# Mutating a minibinder against a DUF2584 family protein

The target is a DUF2584 family protein from Bacillota.

Target sequence: MGMIIEFNWFMVVANENKILEEQENLFYTIKSEKRIYPIGFQIPLIVKEQGCIGMIKVLKTVINEKETRIYFNKTESFDMKSAVATHYYERYLDFKKREKEINP

Starting binder sequence: DDDDDEVFRFVARLIYNLQIYMLSDGDDDARRRAIARAIIDFARESGSEANVIETDNGNIIVKFVLGGYVIIFYITPLKIRIYISPLQ

Computed backbone of the complex, before any changes:
Amino acid sequence: MGMIIEFNWFMVVANENKILEEQENLFYTIKSEKRIYPIGFQIPLIVKEQGCIGMIKVLKTVINEKETRIYFNKTESFDMKSAVATHYYERYLDFKKREKEINP
Amino acid sequence: DDDDDEVFRFVARLIYNLQIYMLSDGDDDARRRAIARAIIDFARESGSEANVIETDNGNIIVKFVLGGYVIIFYITPLKIRIYISPLQ
């Protein structure tokens, strides 16, 4: 049986309800499959079809056979209409488009 | 099962060593080529020759066999997706 691992440097969630707070200033989200994120680096937090809402720093991941729980801090908050938020969201969309062009 | 875990941990460790390339500013195509080169070199040092495919838009697929597994790295501007399956 095969296995898939995905290394991402954008944190993408379907909606903000997927971001849960376990303790003050300690957030997590759950992703299917085995997923790896940069540890100790700031990465953009993207809400699908809406925009970039800020930057996060991933603290640790808990990986099992079916899913990954990713713990993080929110390090910056953006207005989704701001220039910086728009920059990260447009970069994400451009990268996503290029991935789709080669992937069936 | 123990071999499966060992291969997966080894691949994950390789990817973590490459994370600095994915976060660096600079030419996106050059970054992806550097990552692909590092994976190719890793395969060769482990006794395997990698097959490499570059697409028109600059995405890169690197495939090799290691420890009874076929390992495929699918390198895009957005992510690296790794498929690991038994050779048989």

All structures and binding outcomes here come from computation, and none has been measured.

## 1. p.Asp28Pro, p.Asn59Asp and p.Lys79Phe

In the starting binder, loop residue Asp28 rests against target Phe95 and forms a salt bridge with Arg98. Asn59 touches target Ile102, and Lys79 pairs with target Glu6 and Glu99.

Relative to the starting design, these mutations make the predicted interaction much weaker. The binder no longer has a reliable placement on the target, so new contacts cannot be read. Removing charged partners for both the target's arginine and its glutamates is a plausible cause, though no single mutation can be blamed. The starting design remains the current lead.

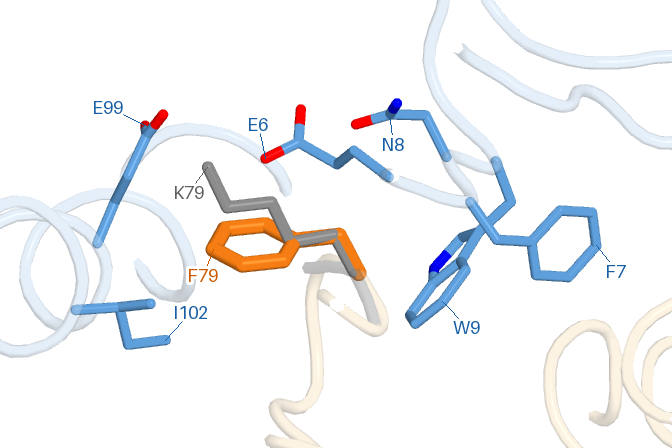
The p.Lys79Phe site, with the old side chain in gray, the new one in orange, and target residues including Glu6 and Glu99 in blue. Here and below, any dashes link polar atoms that lie close in one sampled model; the text follows the consensus of the predictions, so the two can differ.

## 2. p.Phe8Arg, p.Asp28Glu and p.Ile82Phe

Phe8, in the binder's first helix, lies against target Met3 and Ile5. Asp28 pairs with target Arg98, and Ile82, in the binder's fourth strand, hydrogen-bonds backbone to backbone with target Ile5.

Together, the mutations greatly weaken predicted binding. Arg8 finds no lasting partner, Glu28 keeps target Phe95 but loses the salt bridge, and Phe82 keeps the backbone bond while leaning on Ile5. A charge probably suits the greasy patch beside position 8 poorly, but any of the changes could contribute. All are dropped.

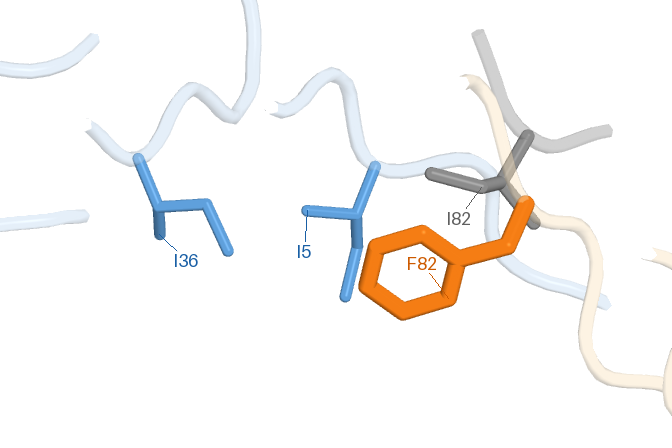
The p.Ile82Phe site with target Ile5 and Ile36.

## 3. p.Asn57Leu

Asn57 sits in a binder loop and touches target Ile102.

The p.Asn57Leu variant looks like a better binder than the current lead in the model. Leu57 lies against target Arg98 and Glu101, with a backbone hydrogen bond to the latter. Both have nonpolar stretches below their charged tips, which leucine probably covers better than asparagine can. The binder's first helix also gains contacts with target Ile5, Lys34 and Ile39. This variant becomes the current lead.

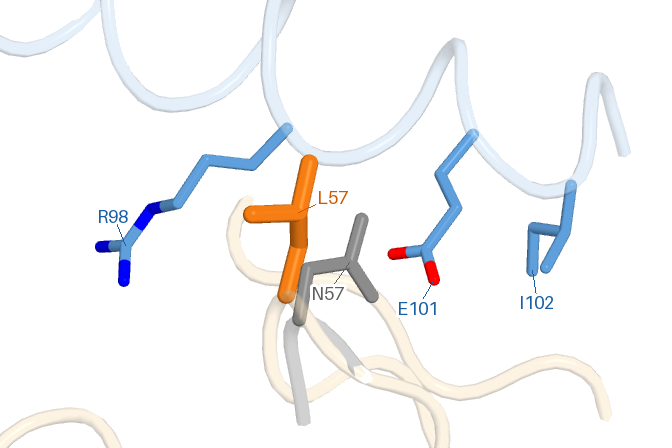
The p.Asn57Leu site with target Arg98, Glu101 and Ile102.

## 4. p.Gln19Leu and p.Arg81Leu

Gln19, in the binder's first helix, touches target Phe7 and Phe41 and hydrogen-bonds to the backbone of Ile39. Binder Arg81 forms salt bridges with target Glu6 and Glu33 and touches Ile4 and Pro104.

With both positions changed to leucine, the predicted outcome for binding is a decline. Leu19 meets target Pro38 and Phe41 without the hydrogen bond, and Leu81 touches only Glu6. Leaving the glutamates without their arginine may be costly, although the mutations are not tested separately. Neither is kept.

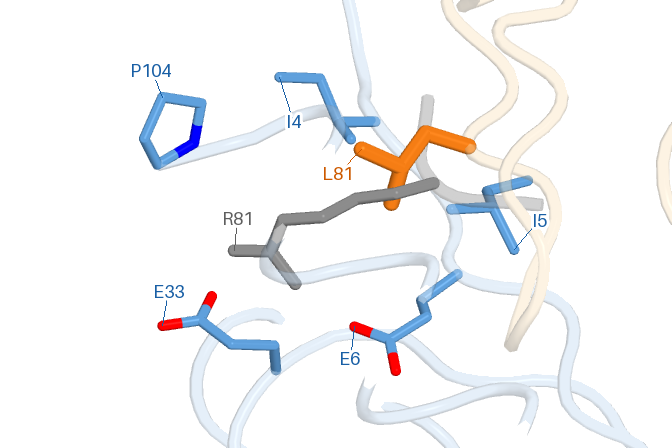
The p.Arg81Leu site with target Ile4, Glu6, Glu33 and Pro104.

## 5. p.Leu78Ser

Leu78, in the loop before the binder's fourth strand, nestles among target Phe10, Tyr92, Phe95, Lys96 and Glu99.

For p.Leu78Ser, the computed result is a large loss of binding relative to the current lead. Ser78 still reaches target Phe10 and Phe95 and hydrogen-bonds to Glu99, but no longer meets Tyr92 or Lys96. This aromatic-lined pocket seems to need a well-fitting hydrophobic side chain, and a hydrogen bond is a poor substitute. Leucine stays.

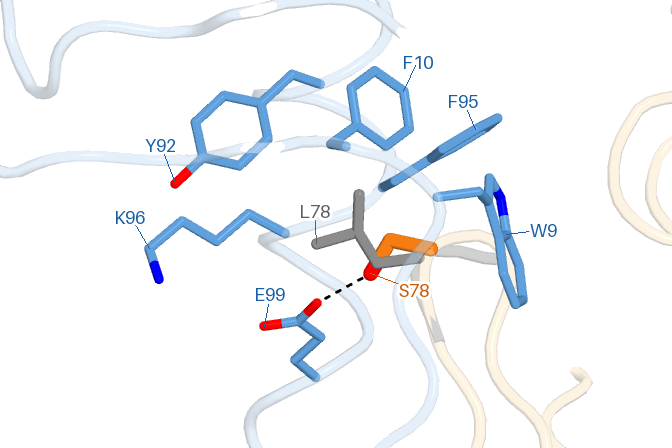
The p.Leu78Ser site with target Phe10, Tyr92, Phe95, Lys96 and Glu99.

## 6. p.Pro86Phe

Pro86, at the end of the binder's fourth strand, rests on target Met1.

Compared with the current lead, p.Pro86Phe makes the modelled interaction weaker. Phe86 only grazes Met1, and binder Asn59 loses a hydrogen bond to target Glu101. The larger ring apparently finds nothing to fill, and proline's rigidity may be missed. The mutation is dropped.

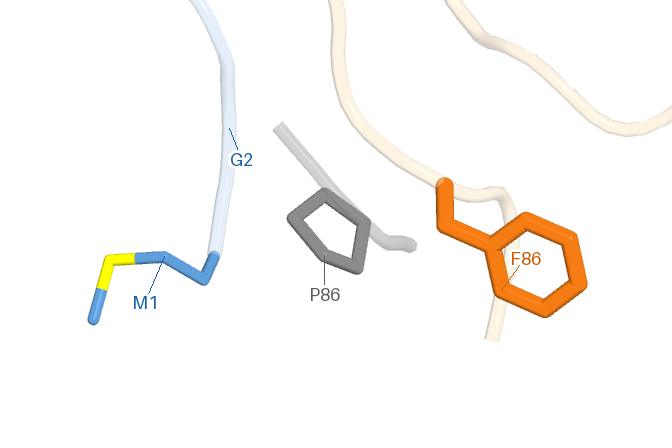
The p.Pro86Phe site with target Met1 and Gly2.

## 7. p.Leu78Tyr

Here the binder leucine held by target Phe10, Tyr92, Phe95, Lys96 and Glu99 becomes tyrosine.

The mutation weakens predicted binding. Tyr78 keeps target Phe10 and Phe95 but shifts toward Arg91 and Asp94, hydrogen-bonding to the backbones of Trp9 and Arg91. Nearby, binder Thr76 lets go of target Glu99, and Asp28 trades Arg98 for Arg91. Tyrosine costs less than serine, yet it also misses Tyr92 and Lys96, which suggests that shape matters as well as bulk. Leu78 is retained.

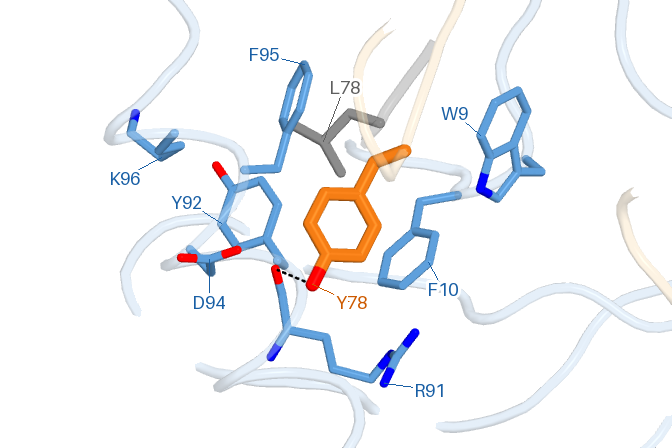
The p.Leu78Tyr site with target Trp9, Phe10, Arg91, Asp94 and Phe95.

## 8. p.Ile82Phe

This mutation now appears alone. In the current lead, Ile82 meets target Ile5 through both a backbone hydrogen bond and side-chain packing.

The p.Ile82Phe variant is predicted to be a far worse binder than the current lead. Phe82 keeps both interactions, but the binder's first helix loses contact with target Met3, Ile5 and Lys34. The ring may crowd the space where that helix meets the target, and isoleucine's branched shape also suits a strand. The lead is unchanged.

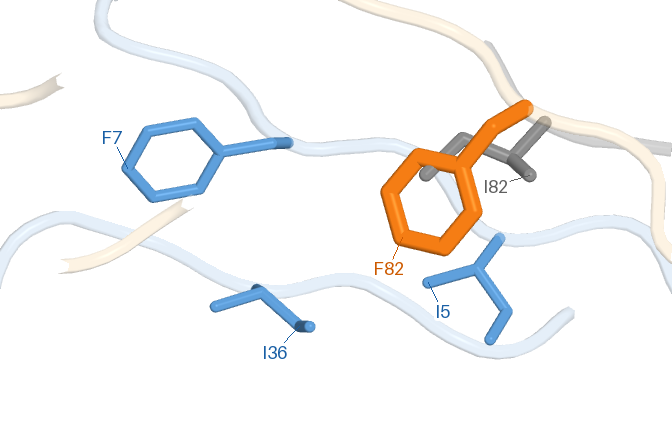
The p.Ile82Phe site with target Ile5, Phe7 and Ile36.

## 9. p.Pro77Ser and p.Lys79His

These binder residues flank Leu78. Pro77 lies against target Phe95 and Arg98, while Lys79 touches target Asn8 and forms salt bridges with Glu6 and Glu99.

When both are changed, the predicted outcome is a steep decline in binding. Ser77 merely brushes target Arg91, Asp94 and Phe95. His79 touches Glu6, Asn8 and Phe95 but forms no salt bridge, as fits a shorter, mostly neutral side chain. The loop probably suffers from losing nonpolar packing, charge pairing or both. Neither mutation is carried forward.

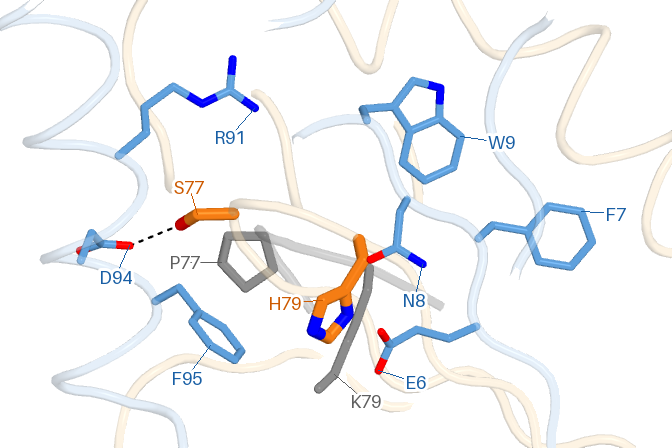
The p.Pro77Ser and p.Lys79His sites with target Glu6, Asn8, Arg91, Asp94 and Phe95.

## 10. p.Ile82Trp

Binder Ile82, the strand partner of target Ile5, now becomes tryptophan.

The modelled result for p.Ile82Trp is a large loss of binding against the current lead. Trp82 preserves the backbone bond and the packing on Ile5, but binder Phe8 loses target Lys34 and Ile63, and Val11 loses Ile5. As with phenylalanine, a bulky ring seems to dislodge the neighboring helix. Isoleucine stays.

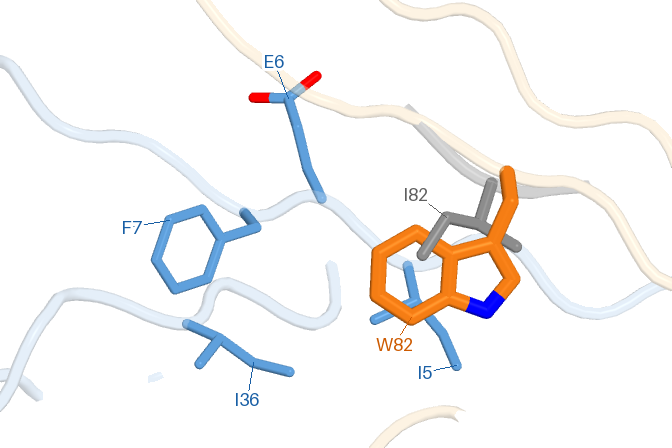
The p.Ile82Trp site with target Ile5, Phe7 and Ile36.

## 11. p.Met22Tyr

Met22, late in the binder's first helix, touches target Phe7 and Trp9.

Relative to the current lead, p.Met22Tyr makes the predicted interaction neither stronger nor weaker. Tyr22 keeps Trp9 and gives up Phe7. The position seems to have room for a ring without rewarding it, and Met22 is kept.

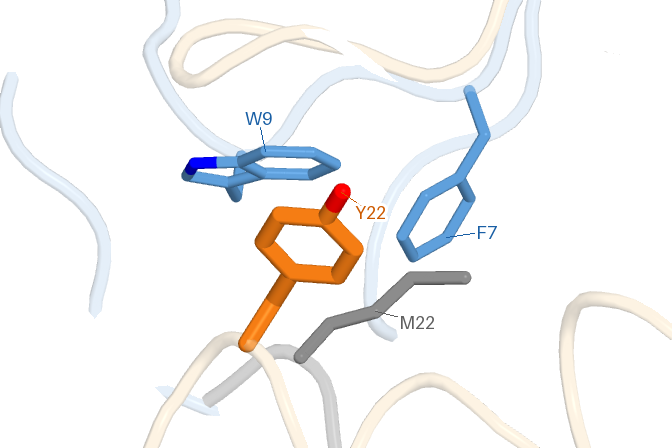
The p.Met22Tyr site with target Phe7 and Trp9.

## 12. p.Gln19Val and p.Ile84Val

Binder Gln19 touches target Phe7 and Phe41 and hydrogen-bonds to the Ile39 backbone. Ile84, in the fourth strand, rests on target Met3 and pairs with its backbone.

The two mutations strengthen predicted binding. Val19 makes only slight contact with Phe7, and Val84 keeps just the backbone bond. Elsewhere, binder Val7 reaches target Met3 and Phe8 reaches Ile36, while Pro86 leaves Met1. The mutated residues' own contacts do not explain the gain, though smaller side chains may let the first helix settle more closely. Both valines enter the current lead.

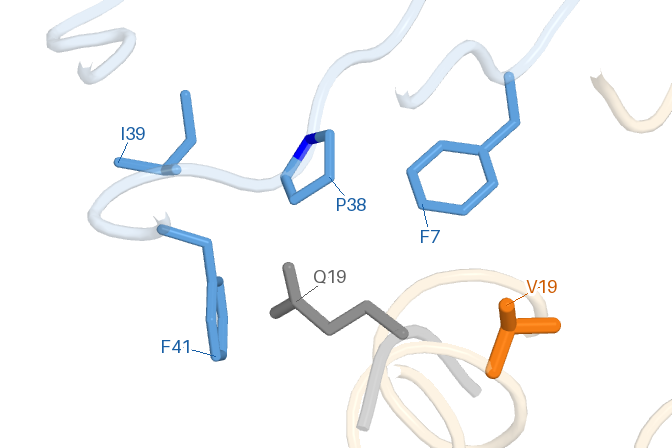
The p.Gln19Val site with target Phe7, Pro38, Ile39 and Phe41.

## 13. p.Thr76Asn

Thr76, at the start of the binder loop that carries Leu78, touches target Glu99 and hydrogen-bonds to it.

The p.Thr76Asn variant looks like a much worse binder than the current lead in the model. Asn76 meets target Phe95 instead of Glu99, and binder Asp29 loses its salt bridge with target Arg98. Asparagine is polar too, so threonine's particular geometry probably helps position the loop against the target's helix. Thr76 stays.

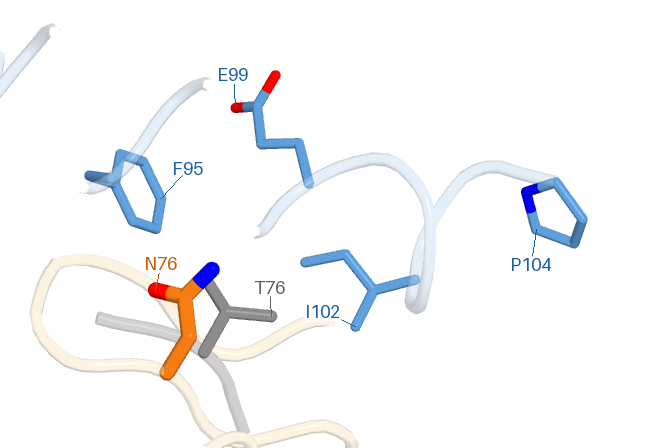
The p.Thr76Asn site with target Phe95, Glu99 and Ile102.

## 14. p.Asp27Met, p.Arg31Lys and p.Pro77Leu

Binder loop residue Asp27 has no lasting target contact, and Arg31, in the second helix, only skims target Trp9. Pro77 lies against target Phe95 and Arg98 and makes a backbone hydrogen bond to Trp9.

With these changes, the predicted outcome for binding is an improvement. Met27 lies against target Trp9 and Phe95 and adds a backbone hydrogen bond to Arg91. Leu77 keeps proline's contacts, while Lys31 holds none steadily. Flexible, nonpolar methionine plausibly suits these aromatic rings better than aspartate, but its share of the gain is not isolated. All three mutations join the current lead.

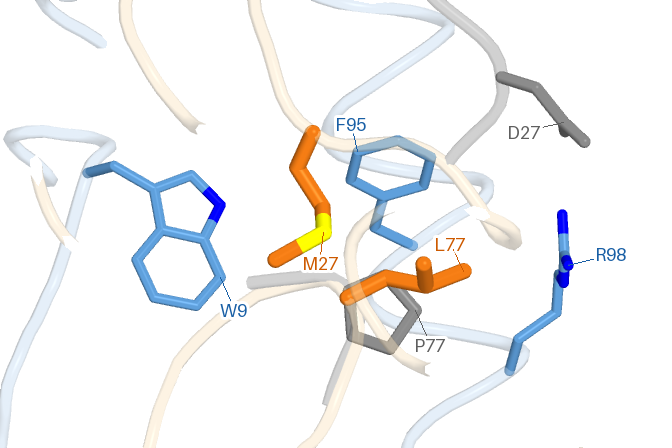
The p.Asp27Met and p.Pro77Leu sites with target Trp9, Phe95 and Arg98.

## 15. p.Ile15Leu and p.Met22Val

Both positions lie in the binder's first helix. Ile15 touches target Phe7, while Met22 has no persistent contact in the current lead.

The computed result for this pair is a loss of binding relative to the current lead. Leu15 still touches Phe7, and Val22 stays clear of the target. However, binder Ile20 and Ile80 lose target Phe7, and Leu23 loses Phe41. Altered packing around the helix may be responsible, though the contacts do not single out either mutation. Both are dropped.

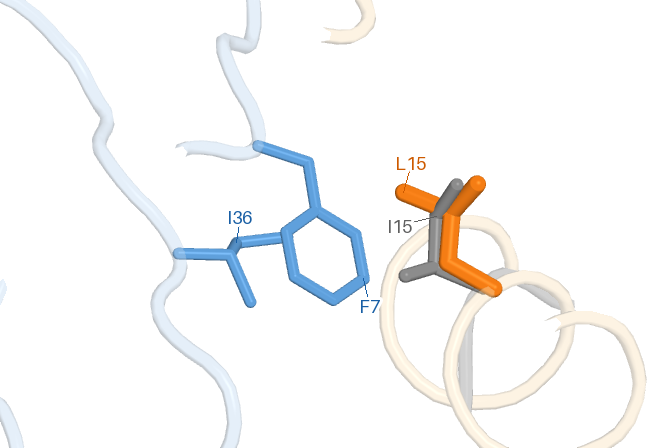
The p.Ile15Leu site with target Phe7 and Ile36.

## 16. p.Asp29Gln and p.Tyr83Phe

Asp29, in the binder's second helix, forms a salt bridge with target Arg98. Tyr83, in the fourth strand, rests on target Ile4.

Against the current lead, these mutations make the predicted interaction weaker. Gln29 has no lasting partner, while Phe83 keeps Ile4 and adds Gly2. Binder Met27 also loses target Phe95. The missing salt bridge is the likelier cause, but that is an inference from a paired change. The lead stands.

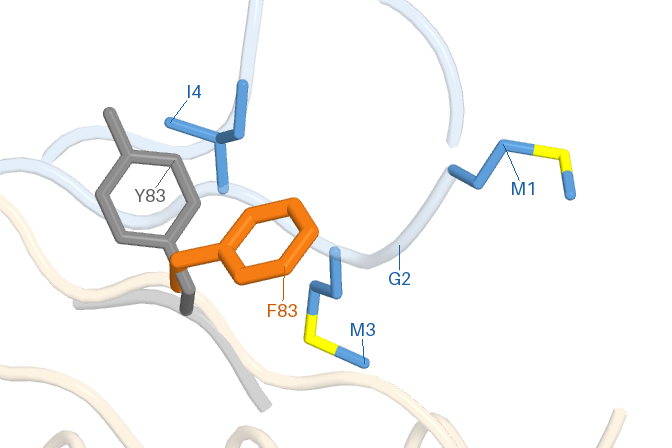
The p.Tyr83Phe site with target Gly2, Met3 and Ile4.

## 17. p.Tyr69His and p.Tyr83His

Tyr69, in the binder's third strand, makes no sustained contact with the target. Tyr83 lies on target Ile4.

The two histidines leave predicted binding about as it is. His69 also stays off the target, and His83 maintains the contact with Ile4, suggesting that a smaller ring can serve there. Neither mutation is adopted.

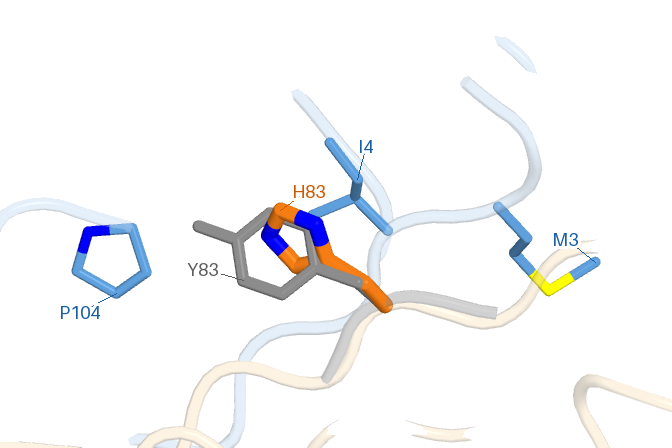
The p.Tyr83His site with target Met3, Ile4 and Pro104.

## What this target wants from a binder

The best design overall is variant 14, which carries p.Gln19Val, p.Asp27Met, p.Arg31Lys, p.Asn57Leu, p.Pro77Leu and p.Ile84Val. It is predicted to bind far better than the starting design, with a confidently modelled interface.

Final binder sequence: DDDDDEVFRFVARLIYNLVIYMLSDGMDDAKRRAIARAIIDFARESGSEANVIETDLGNIIVKFVLGGYVIIFYITLLKIRIYVSPLQ

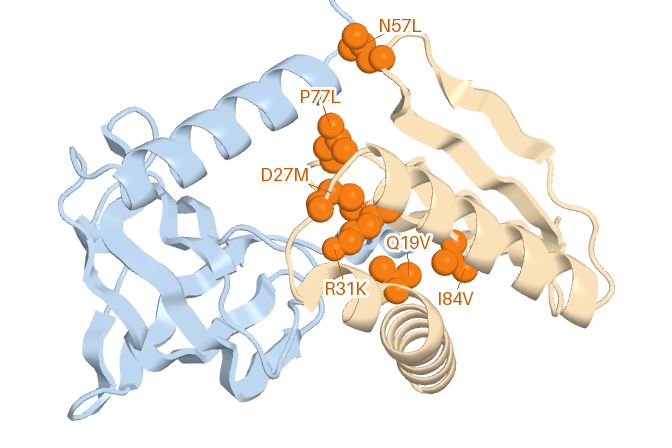
The final complex, with the target in pale blue, the binder in pale orange, and side chains that differ from the start as orange spheres.

The predictions favor a binder strand that pairs with the target's first strand: Ile80, Ile82 and Val84 bond to the backbones of target Phe7, Ile5 and Met3. Position 82 does best with isoleucine, and large aromatics there are costly. Alongside, the binder's first helix covers target Ile5, Phe7, Ile36 and Phe41 with nonpolar residues, including Phe8, Ile15, Val19 and Leu23. The smaller valines at 19 and 84 are favored as a pair.

Near the target's helix, the models prefer Leu78 in the pocket formed by target Phe10, Tyr92 and Phe95, supported by binder Thr76 next to target Glu99. Leucine at 57 helps on its own, while Met27 and Leu77 provide nonpolar cover for target Phe95 as part of a favorable combination.

The predictions also favor keeping complementary charges: binder Lys79 and Arg81 for target Glu6, Glu33 and Glu99, and binder Asp29 for target Arg98. That evidence comes only from combined mutations. The clearest single changes to avoid are serine or tyrosine at 78, asparagine at 76, phenylalanine or tryptophan at 82, and phenylalanine at 86.